# A nanobody against a stress responsive A/B barrel domain

An acidic, helical surface poses a problem of water. Its carboxylates give up solvent reluctantly and need polar partners in return, while the hydrocarbon between them is best covered by nonpolar groups. The site studied here, on a stress responsive A/B barrel domain from Actinomycetes, mixed both kinds of chemistry, and the binder was a 117-residue nanobody. All structures and shifts in binding described here were computed, and none was measured.

Target sequence: MPVAHVVTFTFVPGTPPETIAALSDGLRAVSAACTGIESYHHGGDLGLRPGTADYAIAAVFSDRDALARYLTHPEHLRVNADFGPIIAAKSSAQFAAGHQEQKVGRP

Starting nanobody: QVQLVESGGGLVQAGGSLRLSCAASGIIFSRSVMAWYRQDPGKQRALVARIFFYGSTIYDDSVKGRFTISRDNAKNTVHLQMNSLKPEDTAVYYCNAYDYGNIKEYWGQGTQVTVSS

Folding the sequences together gives this model.
Amino acid sequence: MPVAHVVTFTFVPGTPPETIAALSDGLRAVSAACTGIESYHHGGDLGLRPGTADYAIAAVFSDRDALARYLTHPEHLRVNADFGPIIAAKSSAQFAAGHQEQKVGRP
Amino acid sequence: QVQLVESGGGLVQAGGSLRLSCAASGIIFSRSVMAWYRQDPGKQRALVARIFFYGSTIYDDSVKGRFTISRDNAKNTVHLQMNSLKPEDTAVYYCNAYDYGNIKEYWGQGTQVTVSS
Repeated sequence: MPVAHVVTFTFVPGTPPETIAALSDGLRAVSAACTGIESYHHGGDLGLRPGTADYAIAAVFSDRDALARYLTHPEHLRVNADFGPIIAAKSSAQFAAGHQEQKVGRP
Repeated sequence: QVQLVESGGGLVQAGGSLRLSCAASGIIFSRSVMAWYRQDPGKQRALVARIFFYGSTIYDDSVKGRFTISRDNAKNTVHLQMNSLKPEDTAVYYCNAYDYGNIKEYWGQGTQVTVSS
């Protein structure tokens, strides 16, 4: 059963853009090192609505074991340790991603 | 090529001070987390102090209040000011960098610190 994993961050005020870029590079490296990732998207908030977080991760894992390997991977632990001090708030949820809305398309 | 070159080690009497320096080249210093580690004879390397490019620092409890880590981004250097030295501070001290621009960890060759009673 595929598992969706969604995380949002709010950064400490005054966090430099180059620090956020380093976080992005670190997350890219973690996703490349892990198996069982069906999709992995992350980035800064686009500012399209008020009251949004500063950054998000939206990923789909093939199963719970793939998510567990990601969460405990040494590179993931390093990123958490190195960037934890700039994260003022974090929210996350995991949910079943077995149903996808089908787009209408004809070959 | 990457180089981390430590200096400032040596022999000092208990209660004295030393200032370790690490000159970095070949890394993206502004995106690197810098640290000092120590290795005691027969033991694995242990974190002494870490300094992040965004200003935060972390110290091992045994050195807090006595050691100060700092960085100079203009000179690509990191320093460890070691005050109130004790014989148990005797170890080889290593400069360490994790460069998020290149996604790679680097180590220096180490500098000996010896504190006599």

Residues are numbered sequentially along each chain, without an antibody numbering scheme. In the starting model, the nanobody's three binding loops, CDR1 to CDR3, lay against helical target residues in the stretches E18 to A29 and E75 to I86. Every change was made in the nanobody, on the best design so far.

## Round 1. R31S, Y54L and Y100F

Binder R31, in CDR1, formed a salt bridge with target D25. Y54, in CDR2, packed on target T19, P85 and I86 and hydrogen-bonded to the backbone of D82. Y100, in CDR3, lay against target A22, G26, D82 and F83 and also hydrogen-bonded to D82.

Compared with the starting design, the variant was predicted to bind far more weakly. It had no reliable placement on the target. A charge and both tyrosine hydroxyls had gone together, so no single loss could be blamed.

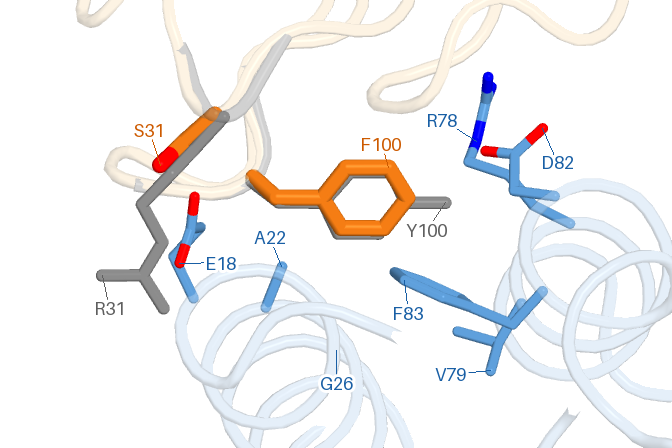
Y100F and R31S overlaid on the earlier pose near target E18, A22, D82 and F83, with old side chains gray, new ones orange and target residues blue. The close-ups each come from a single predicted structure, whose polar contacts are dashed; only those that persist from model to model count as bonds in the text.

## Round 2. S56L

Binder S56, in CDR2, only grazed target P85. The computed verdict on leucine was beneficial, and S56L was carried forward.

L56 packed against the proline ring, a nonpolar surface that probably suited it better than a small hydroxyl side chain. The gain came despite the loss of a salt bridge between binder E105 and target R78.

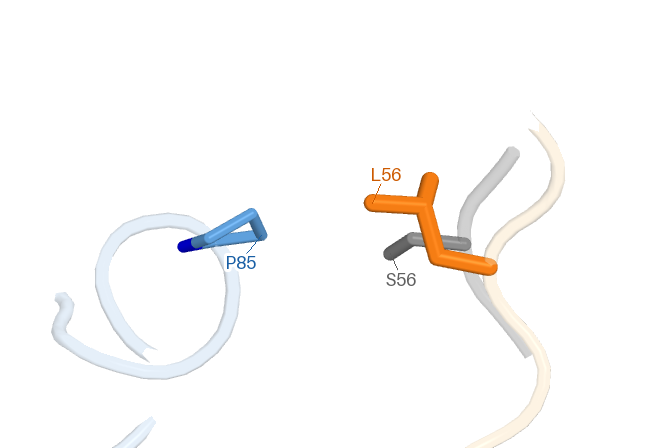
S56L beside target P85.

## Round 3. I103K

Binder I103, in CDR3, rested on target D25 and A29. With lysine in its place, predicted affinity fell sharply.

No convincing complex emerged. Although a nearby aspartate might seem to invite a positive charge, the position probably depended on the compact hydrocarbon of isoleucine.

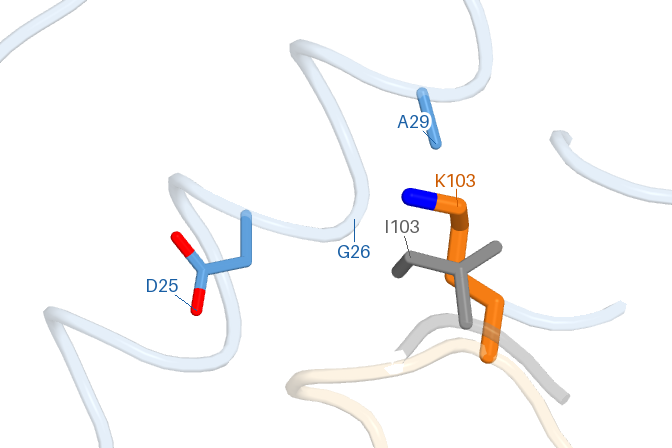
I103K near target D25, G26 and A29.

## Round 4. R31N

Binder R31 was paired with target D25. Against the best design so far, the asparagine variant was modelled as a much weaker binder.

N31 merely brushed target E18, A22 and D25. Short and neutral, it could not form the salt bridge, which likely explained the loss.

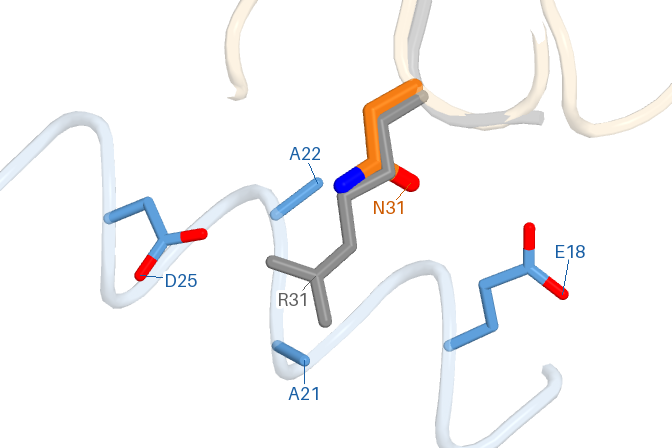
R31N among target E18, A21, A22 and D25.

## Round 5. F52Y, Y98N and Y100F

Binder F52, in CDR2, packed on target D82. Y98, in CDR3, hydrogen-bonded to target E75 and lay against R78, while Y100 hydrogen-bonded to D82 amid its packing contacts.

The combination was judged strongly detrimental to predicted binding, and its orientation was uncertain. Disturbing both CDR3 tyrosines was a plausible cause, though the added hydroxyl at 52 could also have contributed.

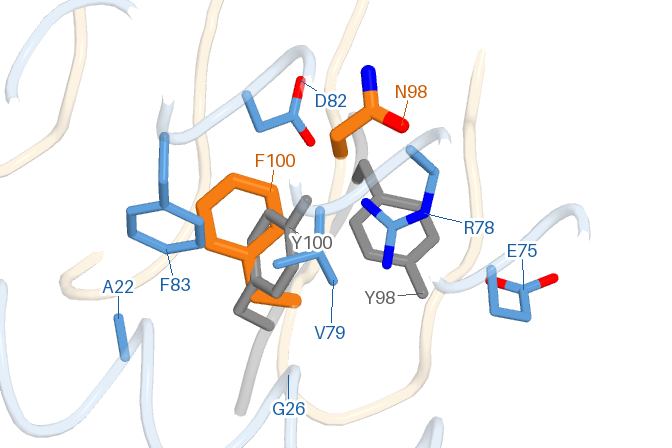
Y100F and Y98N near target E75, R78, D82 and F83.

## Round 6. R31L, Y98P and G101D

Binder R31 engaged target D25, and Y98 engaged E75 and R78. G101, in CDR3, had no stable contact with the target.

When these changes went in, computed affinity dropped steeply, and no dependable pose remained. Besides removing polar partners, they brought a negative charge toward an acidic site and a proline that may have distorted the loop.

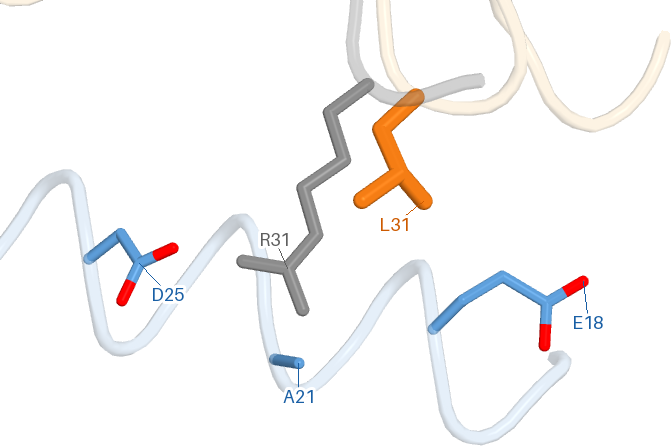
R31L overlaid on the earlier pose near target E18, A21 and D25.

## Round 7. F53P, Y98H and Y100F

Binder F53, in CDR2, covered target T19, A22 and F83. Y98 and Y100 hydrogen-bonded to target E75 and D82, respectively.

This variant was expected to bind far less tightly than the best design so far, and it could not be positioned with confidence. Lost nonpolar cover, a constrained backbone and disrupted hydrogen bonds were all possible causes.

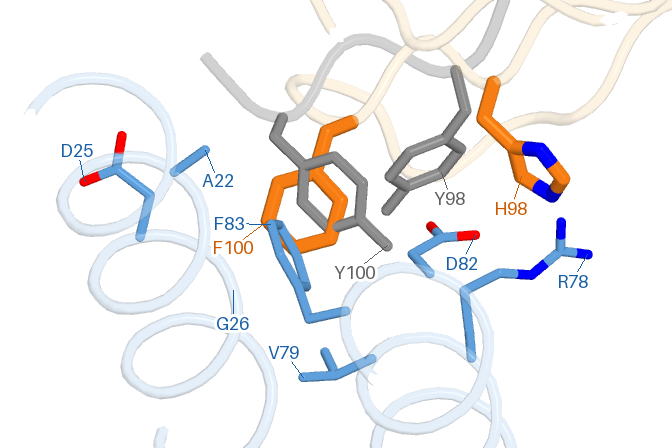
Y100F and Y98H near target A22, R78, D82 and F83.

## Round 8. Y98D

Binder Y98 reached both target E75 and R78. Aspartate, introduced alone, was predicted to be highly detrimental.

The complex had no well-defined geometry. A carboxylate might in principle pair with R78, but this one probably faced repulsion from E75 and offered little surface for packing.

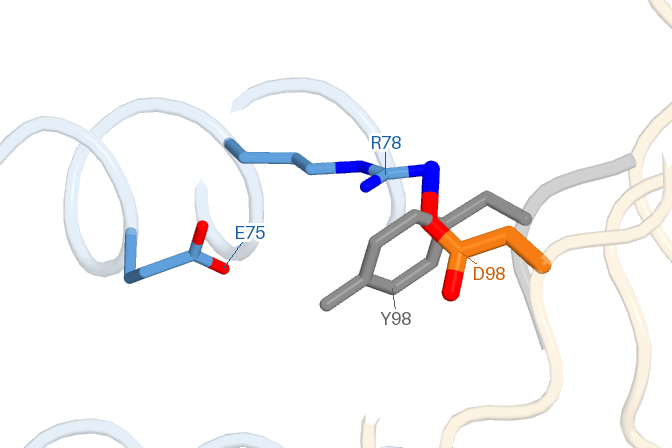
Y98D beside target E75 and R78.

## Round 9. F52R

The ring of binder F52 lay on target D82. On substituting arginine, modelled affinity fell a long way.

No trustworthy pose was found, so there was no evidence of a new salt bridge. The long, charged side chain may have been hard to accommodate, but the contacts did not settle the cause.

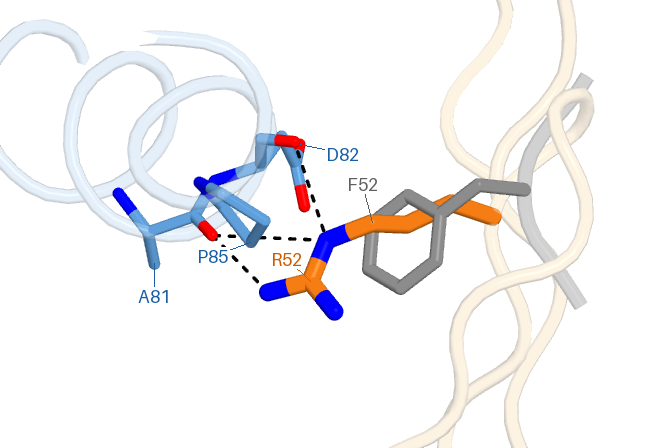
F52R near target A81, D82 and P85.

## Round 10. Y98E

Binder Y98 hydrogen-bonded to target E75 and packed along R78. Relative to the best design so far, the glutamate variant was predicted to bind much more weakly.

Its placement was unresolved. Extra length over aspartate did not help, presumably because glutamate still set an acid beside E75 and lacked a ring.

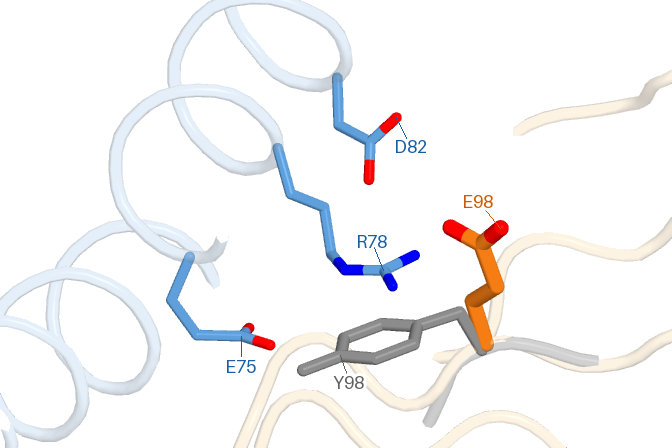
Y98E overlaid on the earlier pose near target E75, R78 and D82.

## Round 11. Y98H

This change exchanged the binder's phenol, in contact with target E75 and R78, for an imidazole. The computed verdict was severely detrimental.

Again there was no credible pose. Histidine is aromatic and can donate a hydrogen bond, so the result suggested that tyrosine's size and reach mattered as well.

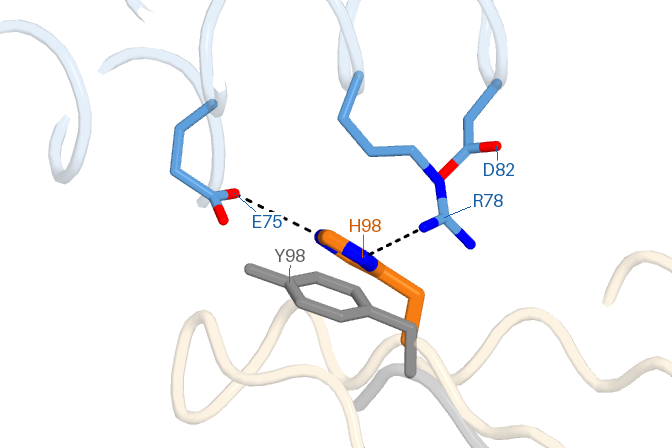
Y98H near target E75, R78 and D82.

## Round 12. V33H, L56M and Y98L

Binder V33, in CDR1, lightly touched target D82, L56 packed on P85, and Y98 spanned E75 and R78. With all three replaced, predicted affinity declined greatly.

The variant found no settled orientation. Given the earlier single changes, losing Y98 could have been enough, which left H33 and M56 unjudged.

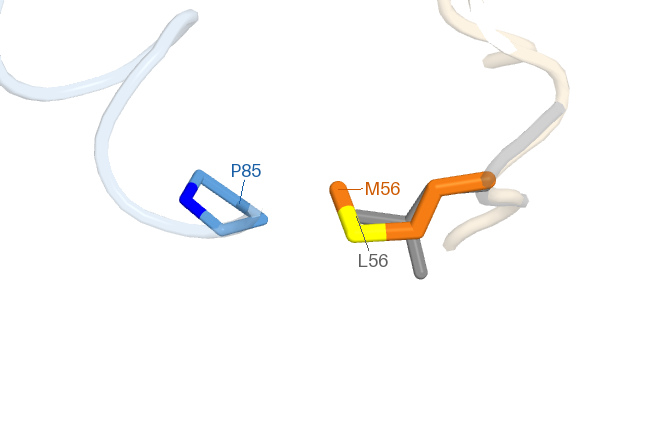
L56M overlaid on the earlier pose beside target P85.

## Round 13. Y54L

Binder Y54 packed on target T19, P85 and I86 and hydrogen-bonded to the D82 backbone. Set against the best design so far, the leucine variant was computed to bind far more weakly.

L54 packed on target P16 and I86, without the hydrogen bond. Binder V33 gained packing on target D82, and F52 on A81 and P85, but these apparently could not replace a side chain that combined broad cover with a polar anchor.

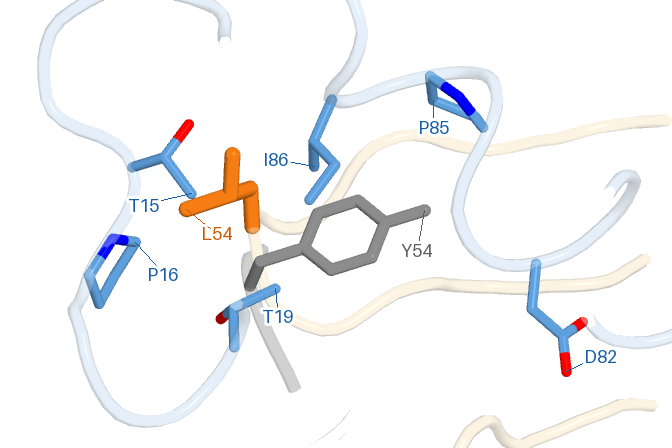
Y54L among target P16, T19, D82, P85 and I86.

## Round 14. R31K

Binder R31 contributed its salt bridge to target D25. Lysine was predicted to be strongly beneficial, and R31K was carried forward.

K31 kept the bridge and also packed against target E18, A21 and A22. Its slender chain probably fitted along the helix better than arginine's broad guanidinium group, while still delivering the charge.

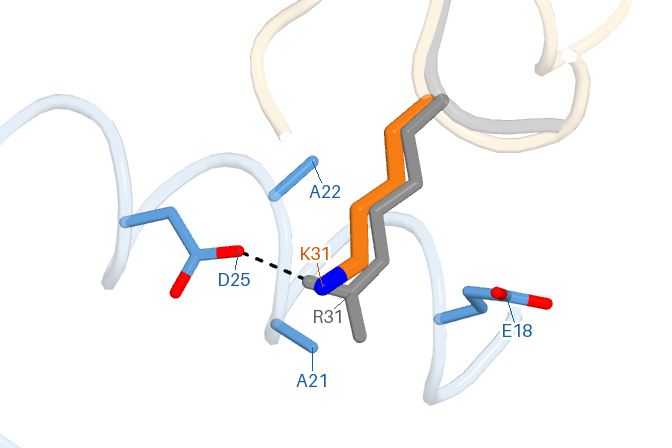
R31K among target E18, A21, A22 and D25.

## Round 15. S30N, Y98D and Y100T

Binder S30, in CDR1, now hydrogen-bonded to target E18. Y98 still held E75 and R78, and Y100 packed on A22, G26, R78, D82 and F83 while hydrogen-bonding to D82.

With these substitutions, expected affinity fell heavily, and no reliable complex was obtained. Y98D had been damaging alone, so little could be inferred about the other two.

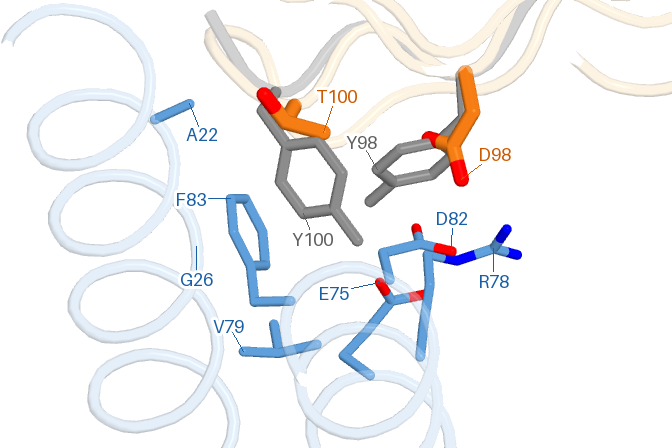
Y100T and Y98D overlaid on the earlier pose near target E75, R78, D82 and F83.

## Round 16. S30H, K31I and Y100H

Binder S30 hydrogen-bonded to target E18, K31 bridged to D25, and Y100 stretched from A22 and G26 to D82 and F83. The variant was predicted to bind much less tightly than the best design so far.

H30 packed on target A22 and hydrogen-bonded to D25, and I31 lay against both. H100 hydrogen-bonded to target E75 and D82 and packed on R78, V79, D82 and F83, leaving A22 and G26. Binder V33 gained target D82 and I103 gained E75, while F53 lost T19. The new contacts apparently did not make up for the missing salt bridge and altered packing.

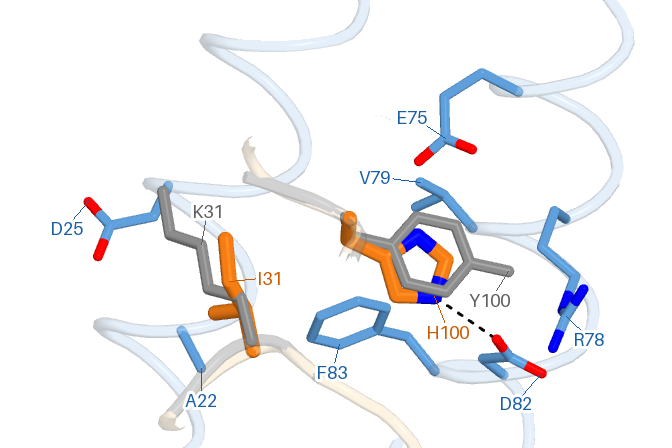
Y100H and K31I near target A22, D25, E75 and D82, with the earlier binder overlaid on the new pose.

## Round 17. F52T, F53M and I58K

In CDR2, binder F52 packed on target D82, F53 covered T19, A22 and F83, and I58 made no lasting contact. The computed verdict was beneficial, and all three changes were carried forward.

T52 scarcely reached D82, M53 kept T19 and F83, and K58 remained out of contact. Meanwhile binder V33 packed on target D82, and binder R50 formed a salt bridge with it. A smaller residue at 52 may have opened access to that aspartate, but no change was tested separately.

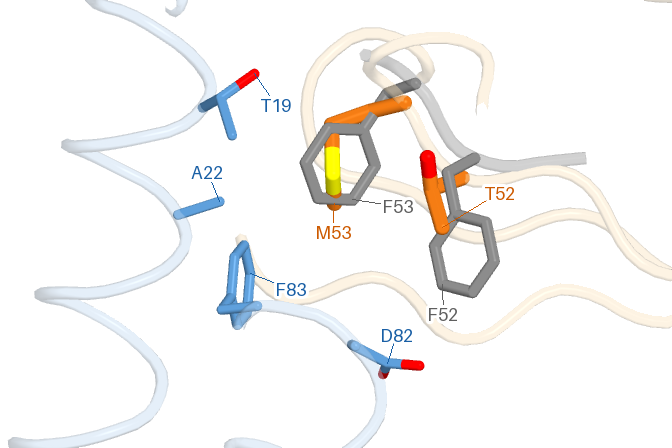
F53M and F52T near target T19, A22, D82 and F83.

## Round 18. L56V

Binder L56 rested on target P85. With valine there, predicted affinity held about steady, and leucine was retained.

V56 also packed on P85, suggesting that either branched hydrocarbon could cover the proline.

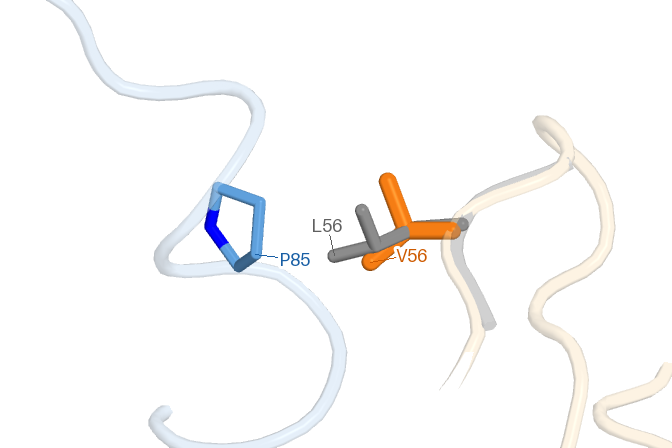
L56V beside target P85.

## What the target asked of a binder

The best design overall came from round 17. It carried R31K, F52T, F53M, S56L and I58K, had a confidently modelled interface, and was predicted to bind far better than the start.

Final nanobody: QVQLVESGGGLVQAGGSLRLSCAASGIIFSKSVMAWYRQDPGKQRALVARITMYGLTKYDDSVKGRFTISRDNAKNTVHLQMNSLKPEDTAVYYCNAYDYGNIKEYWGQGTQVTVSS

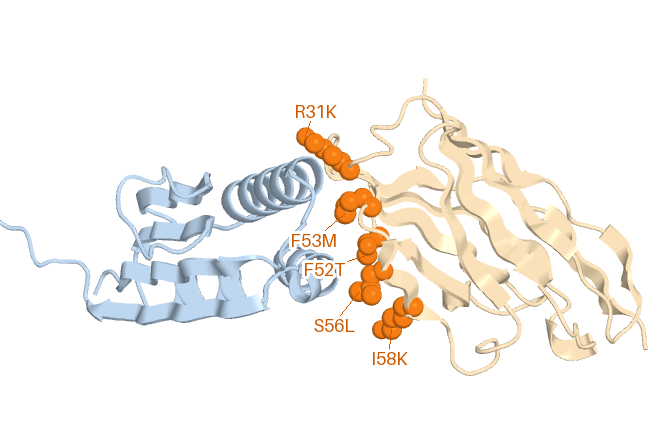
The whole final complex, with the target pale blue, the binder pale orange and side chains that differ from the start as orange spheres.

The predictions favored tyrosine at binder 54 and 98, where packing came with hydrogen bonds to the target's D82 backbone and E75. Y100 played a similar part at D82, and every variant lacking it fared badly, although it was never changed alone. Position 31 favored a long cation for target D25, with lysine preferred to arginine. The final model also paired binder R50 with target D82, and binder S30 with target E18.

Around these polar anchors, the predictions favored nonpolar cover: isoleucine at 103 for target D25 and A29, leucine or valine at 56 for P85, and methionine or phenylalanine at 53 for T19 and F83. Threonine served at 52, at least alongside M53 and K58.

They disfavored neutral residues at 31, leucine at 54, and acids or histidine at 98. They also disfavored arginine at 52 and lysine at 103, so a nearby target aspartate was not in itself a reason to add positive charge.